Student: The target is the bacterial Phage-Barnase-EndoU-ColicinE5/D-RelE like nuclease 2 domain-containing protein: MDTVISVDGVPIRLTEERWFHIVENLDDMAGHYDDVLETVADPDLVLPGYRGSLIAVRNYGRKRYLFAIYRQVSCDDGFVITAYFDSKINRKRAIWKKT

The starting nanobody, numbered sequentially along its chain, is: DVQLQASGGGSVQAGGSLRLSCVASQNGFIPVMAGWYRQVPGSQRERVALIFVYGTFYAGSVEGRFTISRDNAKNSIYLQMNNLKPEDSAVYYCRALDDRDYWGQGTQVTVSS

Predicted starting complex, target first:
Amino acid sequence: MDTVISVDGVPIRLTEERWFHIVENLDDMAGHYDDVLETVADPDLVLPGYRGSLIAVRNYGRKRYLFAIYRQVSCDDGFVITAYFDSKINRKRAIWKKT
Amino acid sequence: DVQLQASGGGSVQAGGSLRLSCVASQNGFIPVMAGWYRQVPGSQRERVALIFVYGTFYAGSVEGRFTISRDNAKNSIYLQMNNLKPEDSAVYYCRALDDRDYWGQGTQVTVSS
Repeated sequence: MDTVISVDGVPIRLTEERWFHIVENLDDMAGHYDDVLETVADPDLVLPGYRGSLIAVRNYGRKRYLFAIYRQVSCDDGFVITAYFDSKINRKRAIWKKT
Repeated sequence: DVQLQASGGGSVQAGGSLRLSCVASQNGFIPVMAGWYRQVPGSQRERVALIFVYGTFYAGSVEGRFTISRDNAKNSIYLQMNNLKPEDSAVYYCRALDDRDYWGQGTQVTVSS
């Protein structure tokens, strides 16, 4: 299990159980464990998700954006729910952007 | 505790259509990700279609033929399956992911040539 600090200063956990579920169901995510952590810690932007979840987005080139979906449970705890690659991004919905 | 009930499977001739439904037992259940998976006995469960807030994904074998949708007011996700092929025969499972991972019991789809 690894933990990174979100743009809001909240520790976000990526558990081995959660990672195996991500890869099991999204096989193109295999080999991108560190990229998910990097995306949460240092995104290009953050989008709102459903029911207060957050989506960190980072550009990995070749029209590949990594979307890491996470939840902040408290100021001291959060966790990655899932992650995926997409070629399209809705920048206008961003609630946070890197300068 | 949320339960997913999948329905809409059945037998159909090649070229036909079916619409699968998956209903969550809890009102106001709006998962971060939802989708459909399928499994043929002796094989691994295969991703068919996923829906997120900002995007959808399709397996290459179903793109252009299948459409995933959701109706959050009815706590439901759907899979419209058109131009069905014998290769689409499988048990179809719905999935919803929030803080927890939820799976439906599956519904059988059988496509005859």

Tutor: Every structure and outcome here is a model's prediction, not an experimental measurement.

Student: Would the nanobody with I30V and L50R bind less well than the starting baseline?

Tutor: Yes, far less well, by prediction. In the baseline, I30 in CDR1 rests against the target's Y50 and R51, and L50 in CDR2 against its L26. The mutant has no reliable placement. A charged arginine may suit that leucine poorly, but either substitution could be responsible.

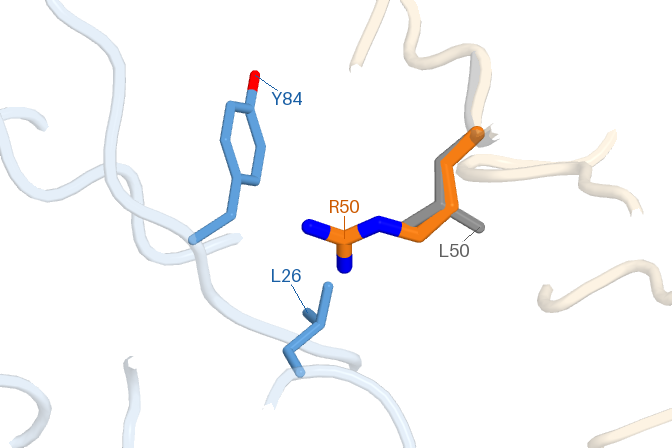
L50R near target L26 and Y84, overlaid on the earlier pose, with the old side chain gray, the new one orange and target residues blue. These views use one predicted model apiece and draw its polar contacts as dashes; some don't hold up in repeat predictions, and the text doesn't count them.

Student: If the binder carried I30E and F57H, would binding get stronger?

Tutor: Yes, it is predicted to strengthen, and this mutant becomes the baseline. E30 keeps isoleucine's contacts with target Y50 and R51. In CDR2, F57 lies against target Y84, F85 and D86, whereas H57 keeps Y84 and hydrogen-bonds to the F85 backbone. A ring that can also hydrogen-bond may help, though the substitutions share the credit.

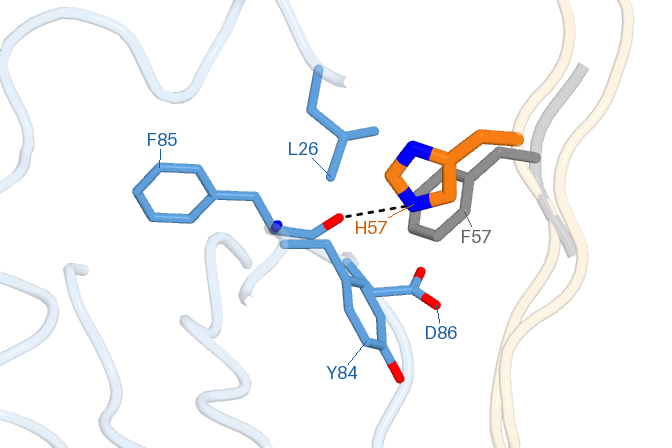
F57H with target Y84, F85 and D86.

Student: Assuming a Y54W and T56L mutant were built, would it beat the baseline?

Tutor: Probably not; it is predicted to fall far short, with no trustworthy pose. Y54 in CDR2 nestles against target L47, P48, I55 and R93, hydrogen-bonding to R93 and the P48 backbone, while T56 only grazes target D86. Tryptophan is bulkier and lacks the hydroxyl, which could disrupt that fit.

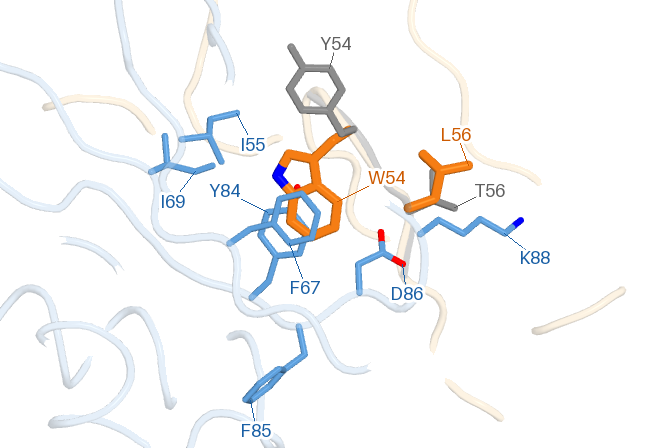
Y54W and T56L overlaid on the earlier pose, near target I55, Y84 and D86.

Student: What would you anticipate from P31L and F52W?

Tutor: A steep predicted decline, and the complex becomes uncertain. P31 in CDR1 merely brushes target Y50, but proline may hold the loop in shape. F52 in CDR2 sits against target L26, T82 and Y84, where tryptophan might be too large.

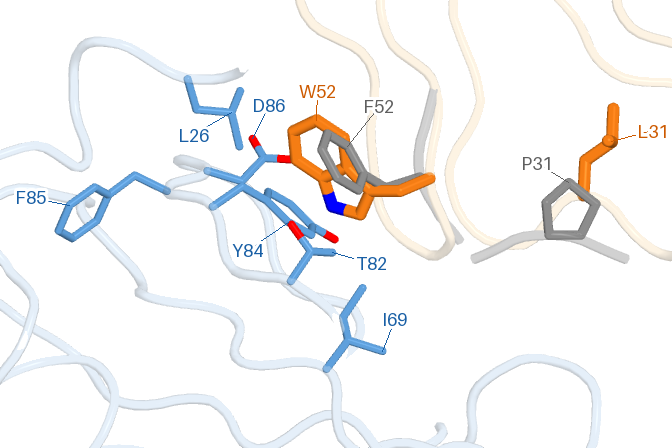
F52W and P31L overlaid on the earlier pose, near target L26, T82 and Y84.

Student: True or false: V53I with Y54A would outperform the baseline.

Tutor: False, it is predicted to underperform badly. V53 in CDR2 contacts target G49, Y50 and I55. Isoleucine adds little bulk, while alanine removes the whole Y54 ring and its hydroxyl. That loss is my suspect, though there is no dependable pose to inspect.

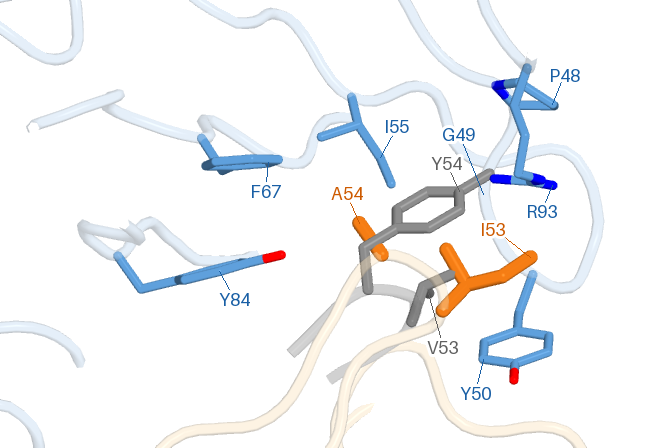
Y54A and V53I with target P48, Y50, I55 and R93.

Student: Would a D98N and D99N mutant bind less well than the baseline?

Tutor: Yes, much less well in the model, which cannot place it reliably. In CDR3, D98 forms a salt bridge with target R51, and D99 forms one with R71 while touching F79. Asparagine keeps the shape but removes the charge, suggesting that these arginines favor some acid nearby.

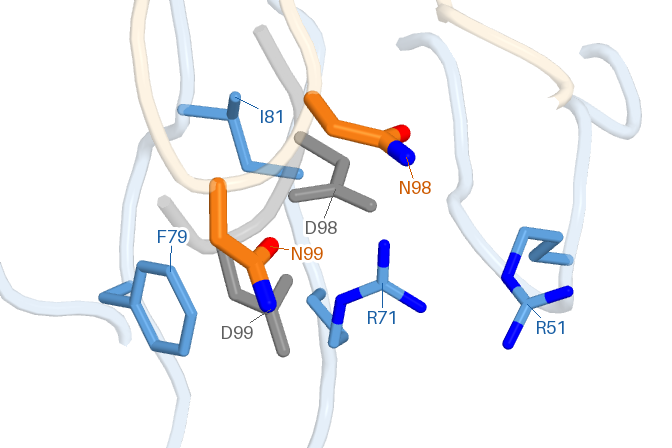
D99N and D98N with target R51, R71 and F79.

Student: With L97R and D99E, would binding get stronger?

Tutor: No, it is expected to weaken sharply, with no settled pose. L97 in CDR3 lies on target I81 and T82. Arginine would replace that nonpolar contact with positive charge near an arginine-rich surface. Glutamate keeps D99's charge but lengthens its reach, which might also matter.

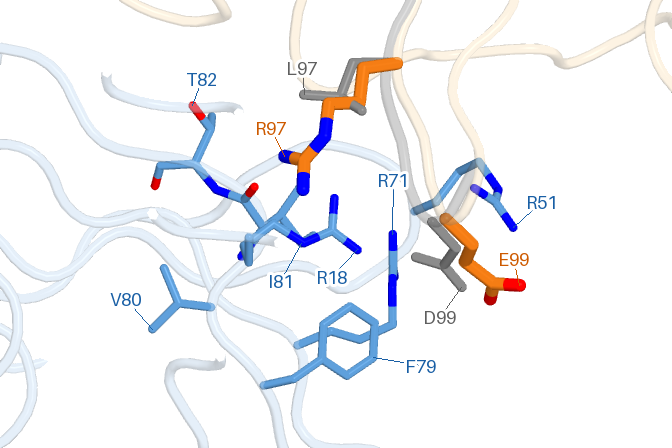
D99E and L97R overlaid on the earlier pose, near target R71, I81 and T82.

Student: Would P31S with V32L beat the baseline?

Tutor: Probably not; the prediction is far worse, and the docking is unclear. V32 in CDR1 fits against target I69 and I81. Leucine is equally nonpolar but may crowd them, while serine could loosen the loop that P31 stiffens.

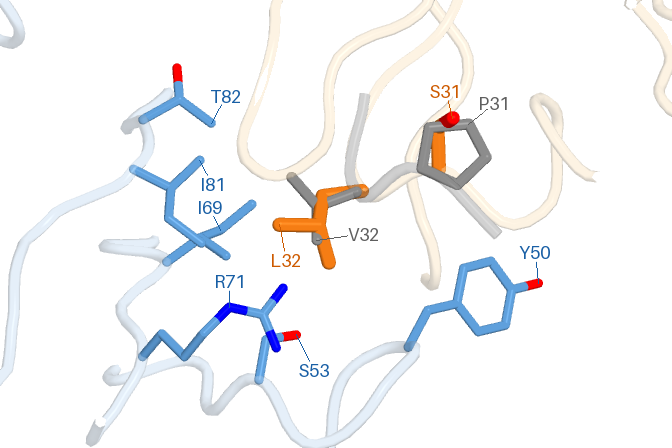
V32L and P31S with target Y50, I69 and I81.

Student: What do you anticipate for V53I and R100Y?

Tutor: A predicted improvement, so both enter the baseline. I53 keeps target G49 and Y50 but leaves I55. In CDR3, R100 has no steady contact, and Y100 just grazes target R18. Binder F52 regains target I69, while Y54 loses its hydrogen bond to target R93. These contacts don't clearly explain the gain, though shedding positive charge may help. Isoleucine's tolerance here also points to Y54A in the earlier decline.

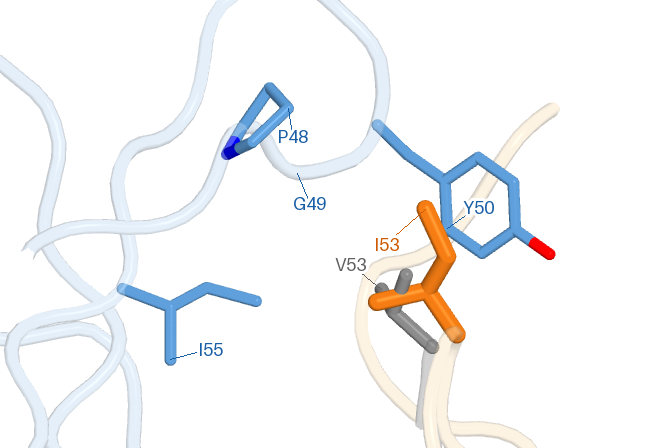
V53I with target G49, Y50 and I55.

Student: True or false: I53P with H57F would outperform the baseline.

Tutor: False, they are predicted to tie, so the baseline stays. P53 trades target G49 for I55 and I69, keeping Y50. F57 gives up histidine's Y84 contact and F85 backbone bond, and only skims target L26. Gains and losses may cancel.

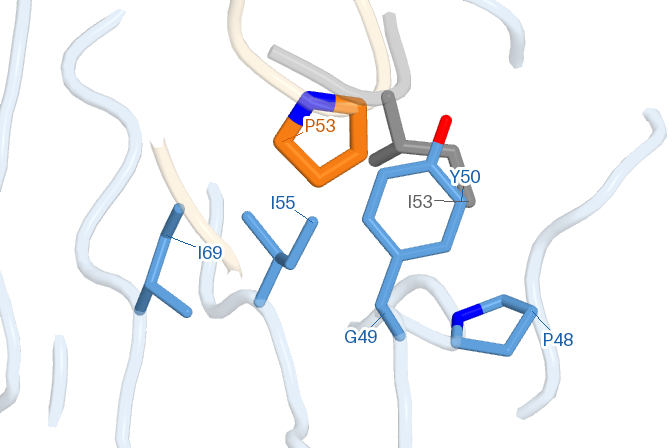
I53P with target Y50, I55 and I69.

Student: Would E30Y with D99W bind less well than the baseline?

Tutor: Yes, far less well by prediction, with no credible pose. E30 lies against target Y50 and R51. D99 pairs with target R71, touches F79 and makes a backbone hydrogen bond with R18. Swapping both acids for large rings could cost charge complementarity, room, or both.

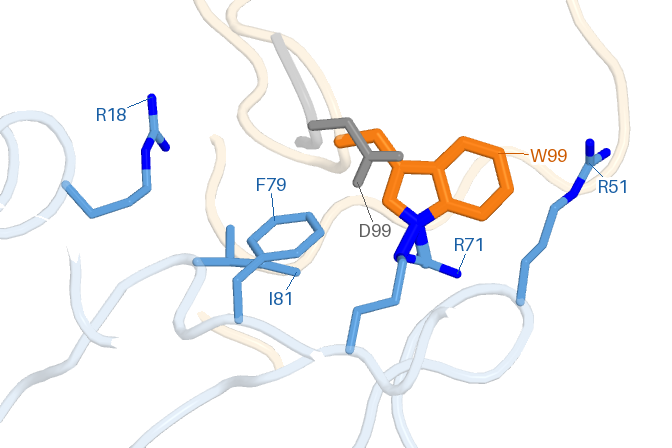
D99W with target R18, R71 and F79.

Student: If the binder carried P31M and V32Y, would binding strengthen?

Tutor: No, the model has it weakening greatly and finds no firm arrangement. Tyrosine may be too big for valine's place against target I69 and I81. Proline is lost too, so loop shape remains another explanation.

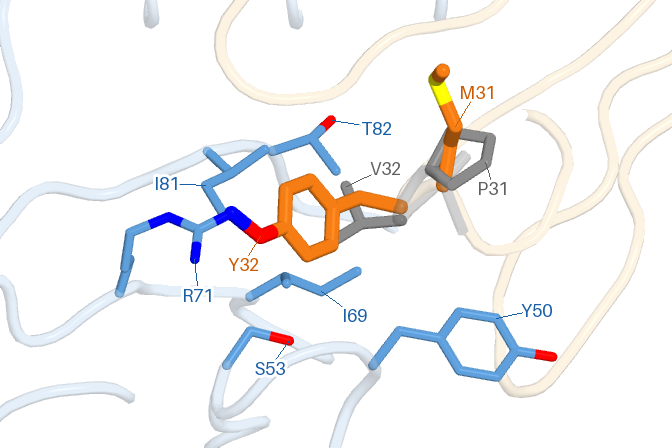
V32Y and P31M with target Y50, I69 and I81.

Student: Would an H57M and D98F mutant beat the baseline?

Tutor: Probably not; it is predicted to fall short. M57 keeps target Y84 but loses the F85 backbone bond. F98 rests on target R51, giving up aspartate's salt bridges to R51 and R71 and its backbone bond with R18. New contacts elsewhere, including a salt bridge from binder R47 to target D28, apparently don't compensate.

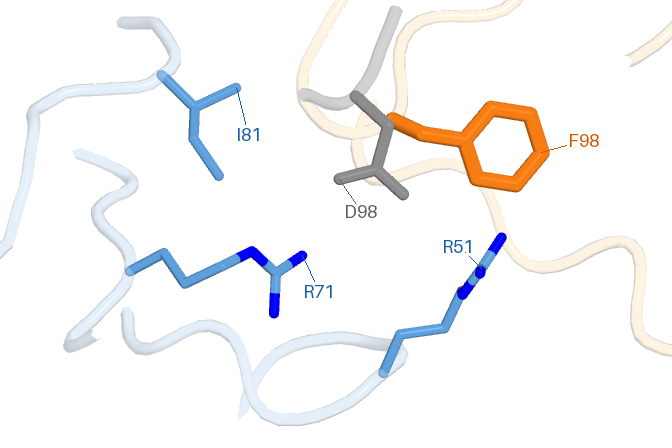
D98F with target R51, R71 and I81.

Student: What would you anticipate from I53L and G55A?

Tutor: A large predicted improvement, and both are carried forward. L53 keeps isoleucine's contacts with target G49 and Y50. In CDR2, G55 scarcely reaches target D86, whereas A55 settles against Y84, and binder H57 gains a hydrogen bond to D86. The added methyl may fill a gap or steady the loop, though leucine could contribute as well.

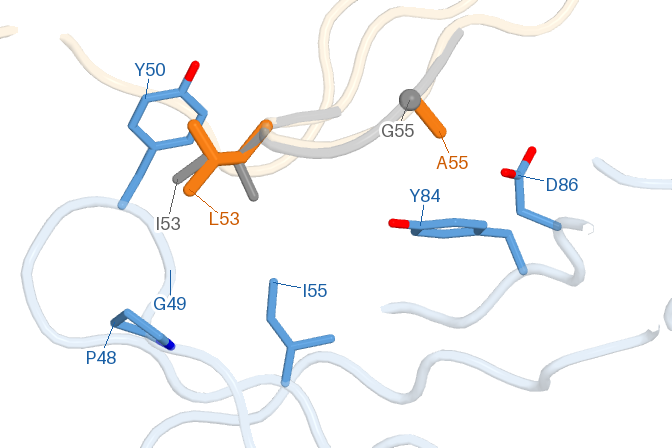
I53L and G55A with target G49, Y50, Y84 and D86.

Student: True or false: V32F with D101T would outperform the baseline.

Tutor: False, it is predicted to do far worse. F32 keeps target I81 but leaves I69 for Y50 and R51. Binder F52 also loses I69, and D98 loses its bonds to target R18 and R71. Position 101 in CDR3 only brushes target H21 either way, so I suspect the ring displaces its neighbors.

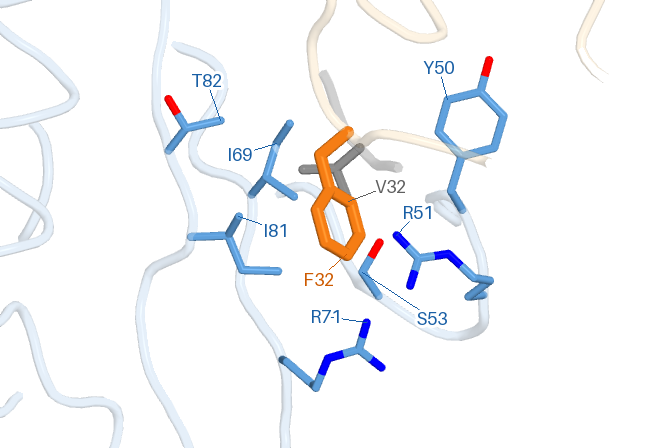
V32F with target Y50, R51, I69 and I81.

Student: Would F52Y with D99Y bind less well than the baseline?

Tutor: No, about as well by prediction, and the baseline stays. Y52 keeps target I69 and Y84. Y99 loses the salt bridge but still lies against target R71 and F79 and keeps the backbone bond with R18. Charge at 99 therefore seems dispensable here, perhaps because D98 remains.

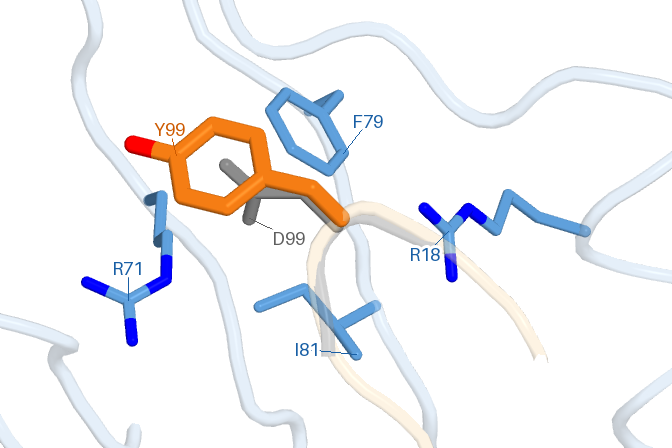
D99Y with target R18, R71 and F79.

Student: With V32I and L53D, would binding get stronger?

Tutor: No, it is predicted to weaken greatly, leaving no convincing pose. Aspartate puts a charge where leucine covers target G49 and Y50, which is probably costly. Isoleucine may also overfill valine's spot against target I69 and I81.

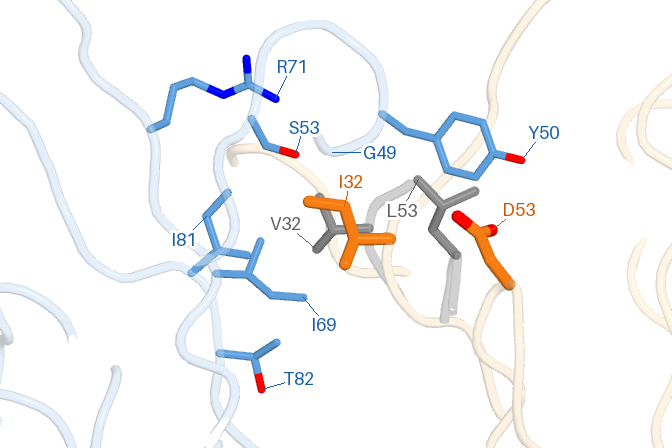
V32I and L53D with target G49, Y50, I69 and I81.

Student: Would V32I with L50H beat the baseline?

Tutor: Probably not; it is expected to fall far short, again without a reliable pose. Histidine puts a polar ring where L50 meets target L26, and V32I again adds bulk by target I69 and I81. Neither substitution appears alone, so the blame stays uncertain.

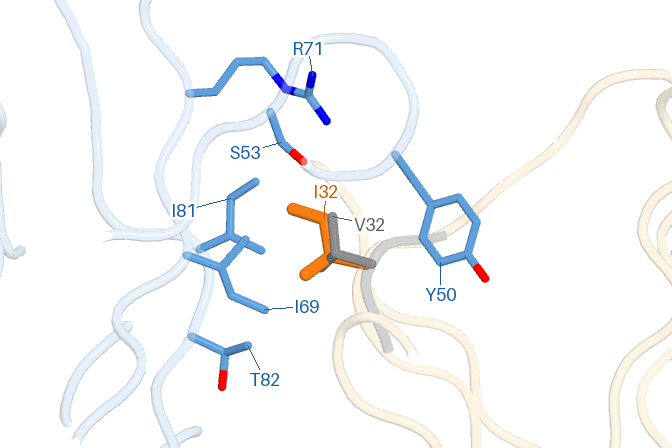
V32I overlaid on the earlier pose, near target I69 and I81.

Student: Which design is best overall?

Tutor: The one carrying I30E, V53L, G55A, F57H and R100Y, with a confidently modelled interface and far better predicted binding than the start: DVQLQASGGGSVQAGGSLRLSCVASQNGFEPVMAGWYRQVPGSQRERVALIFLYATHYAGSVEGRFTISRDNAKNSIYLQMNNLKPEDSAVYYCRALDDYDYWGQGTQVTVSS

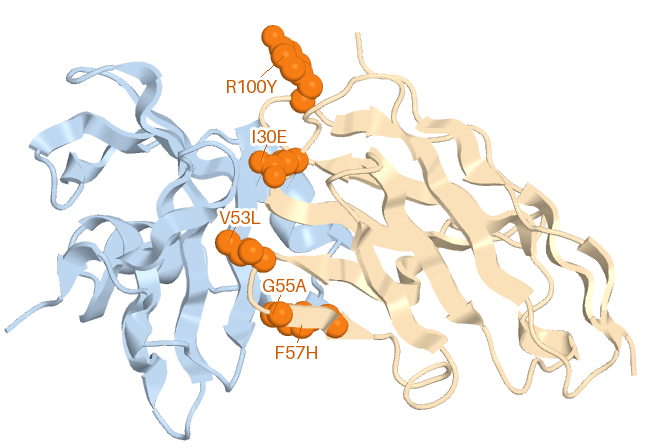
The final complex, with the target pale blue, the binder pale orange and side chains that differ from the start as orange spheres.

Student: What does this target want from a binder?

Tutor: The predictions favor close nonpolar packing flanked by well-placed polar groups, though paired substitutions make each preference an inference. In CDR2, they favor leucine at 50 against target L26, phenylalanine or tyrosine at 52 against I69 and Y84, and a nonpolar residue such as leucine at 53 against G49 and Y50. Binder Y54 spans target L47, I55 and R93 and bonds to the P48 backbone, while A55 and H57 suit the Y84 to D86 stretch.

In CDR1, they favor E30 beside target Y50 and R51, proline at 31, and a compact valine at 32 against target I69 and I81. In CDR3, they favor L97 on target T82 and an acid at 98 for R51 and R71, with aspartate or tyrosine at 99 against R71 and F79. They disfavor enlarging 32, replacing P31 or Y54, tryptophan at 52 or 99, polar or charged residues at 50, 53 or 97, and removing the charge at 98.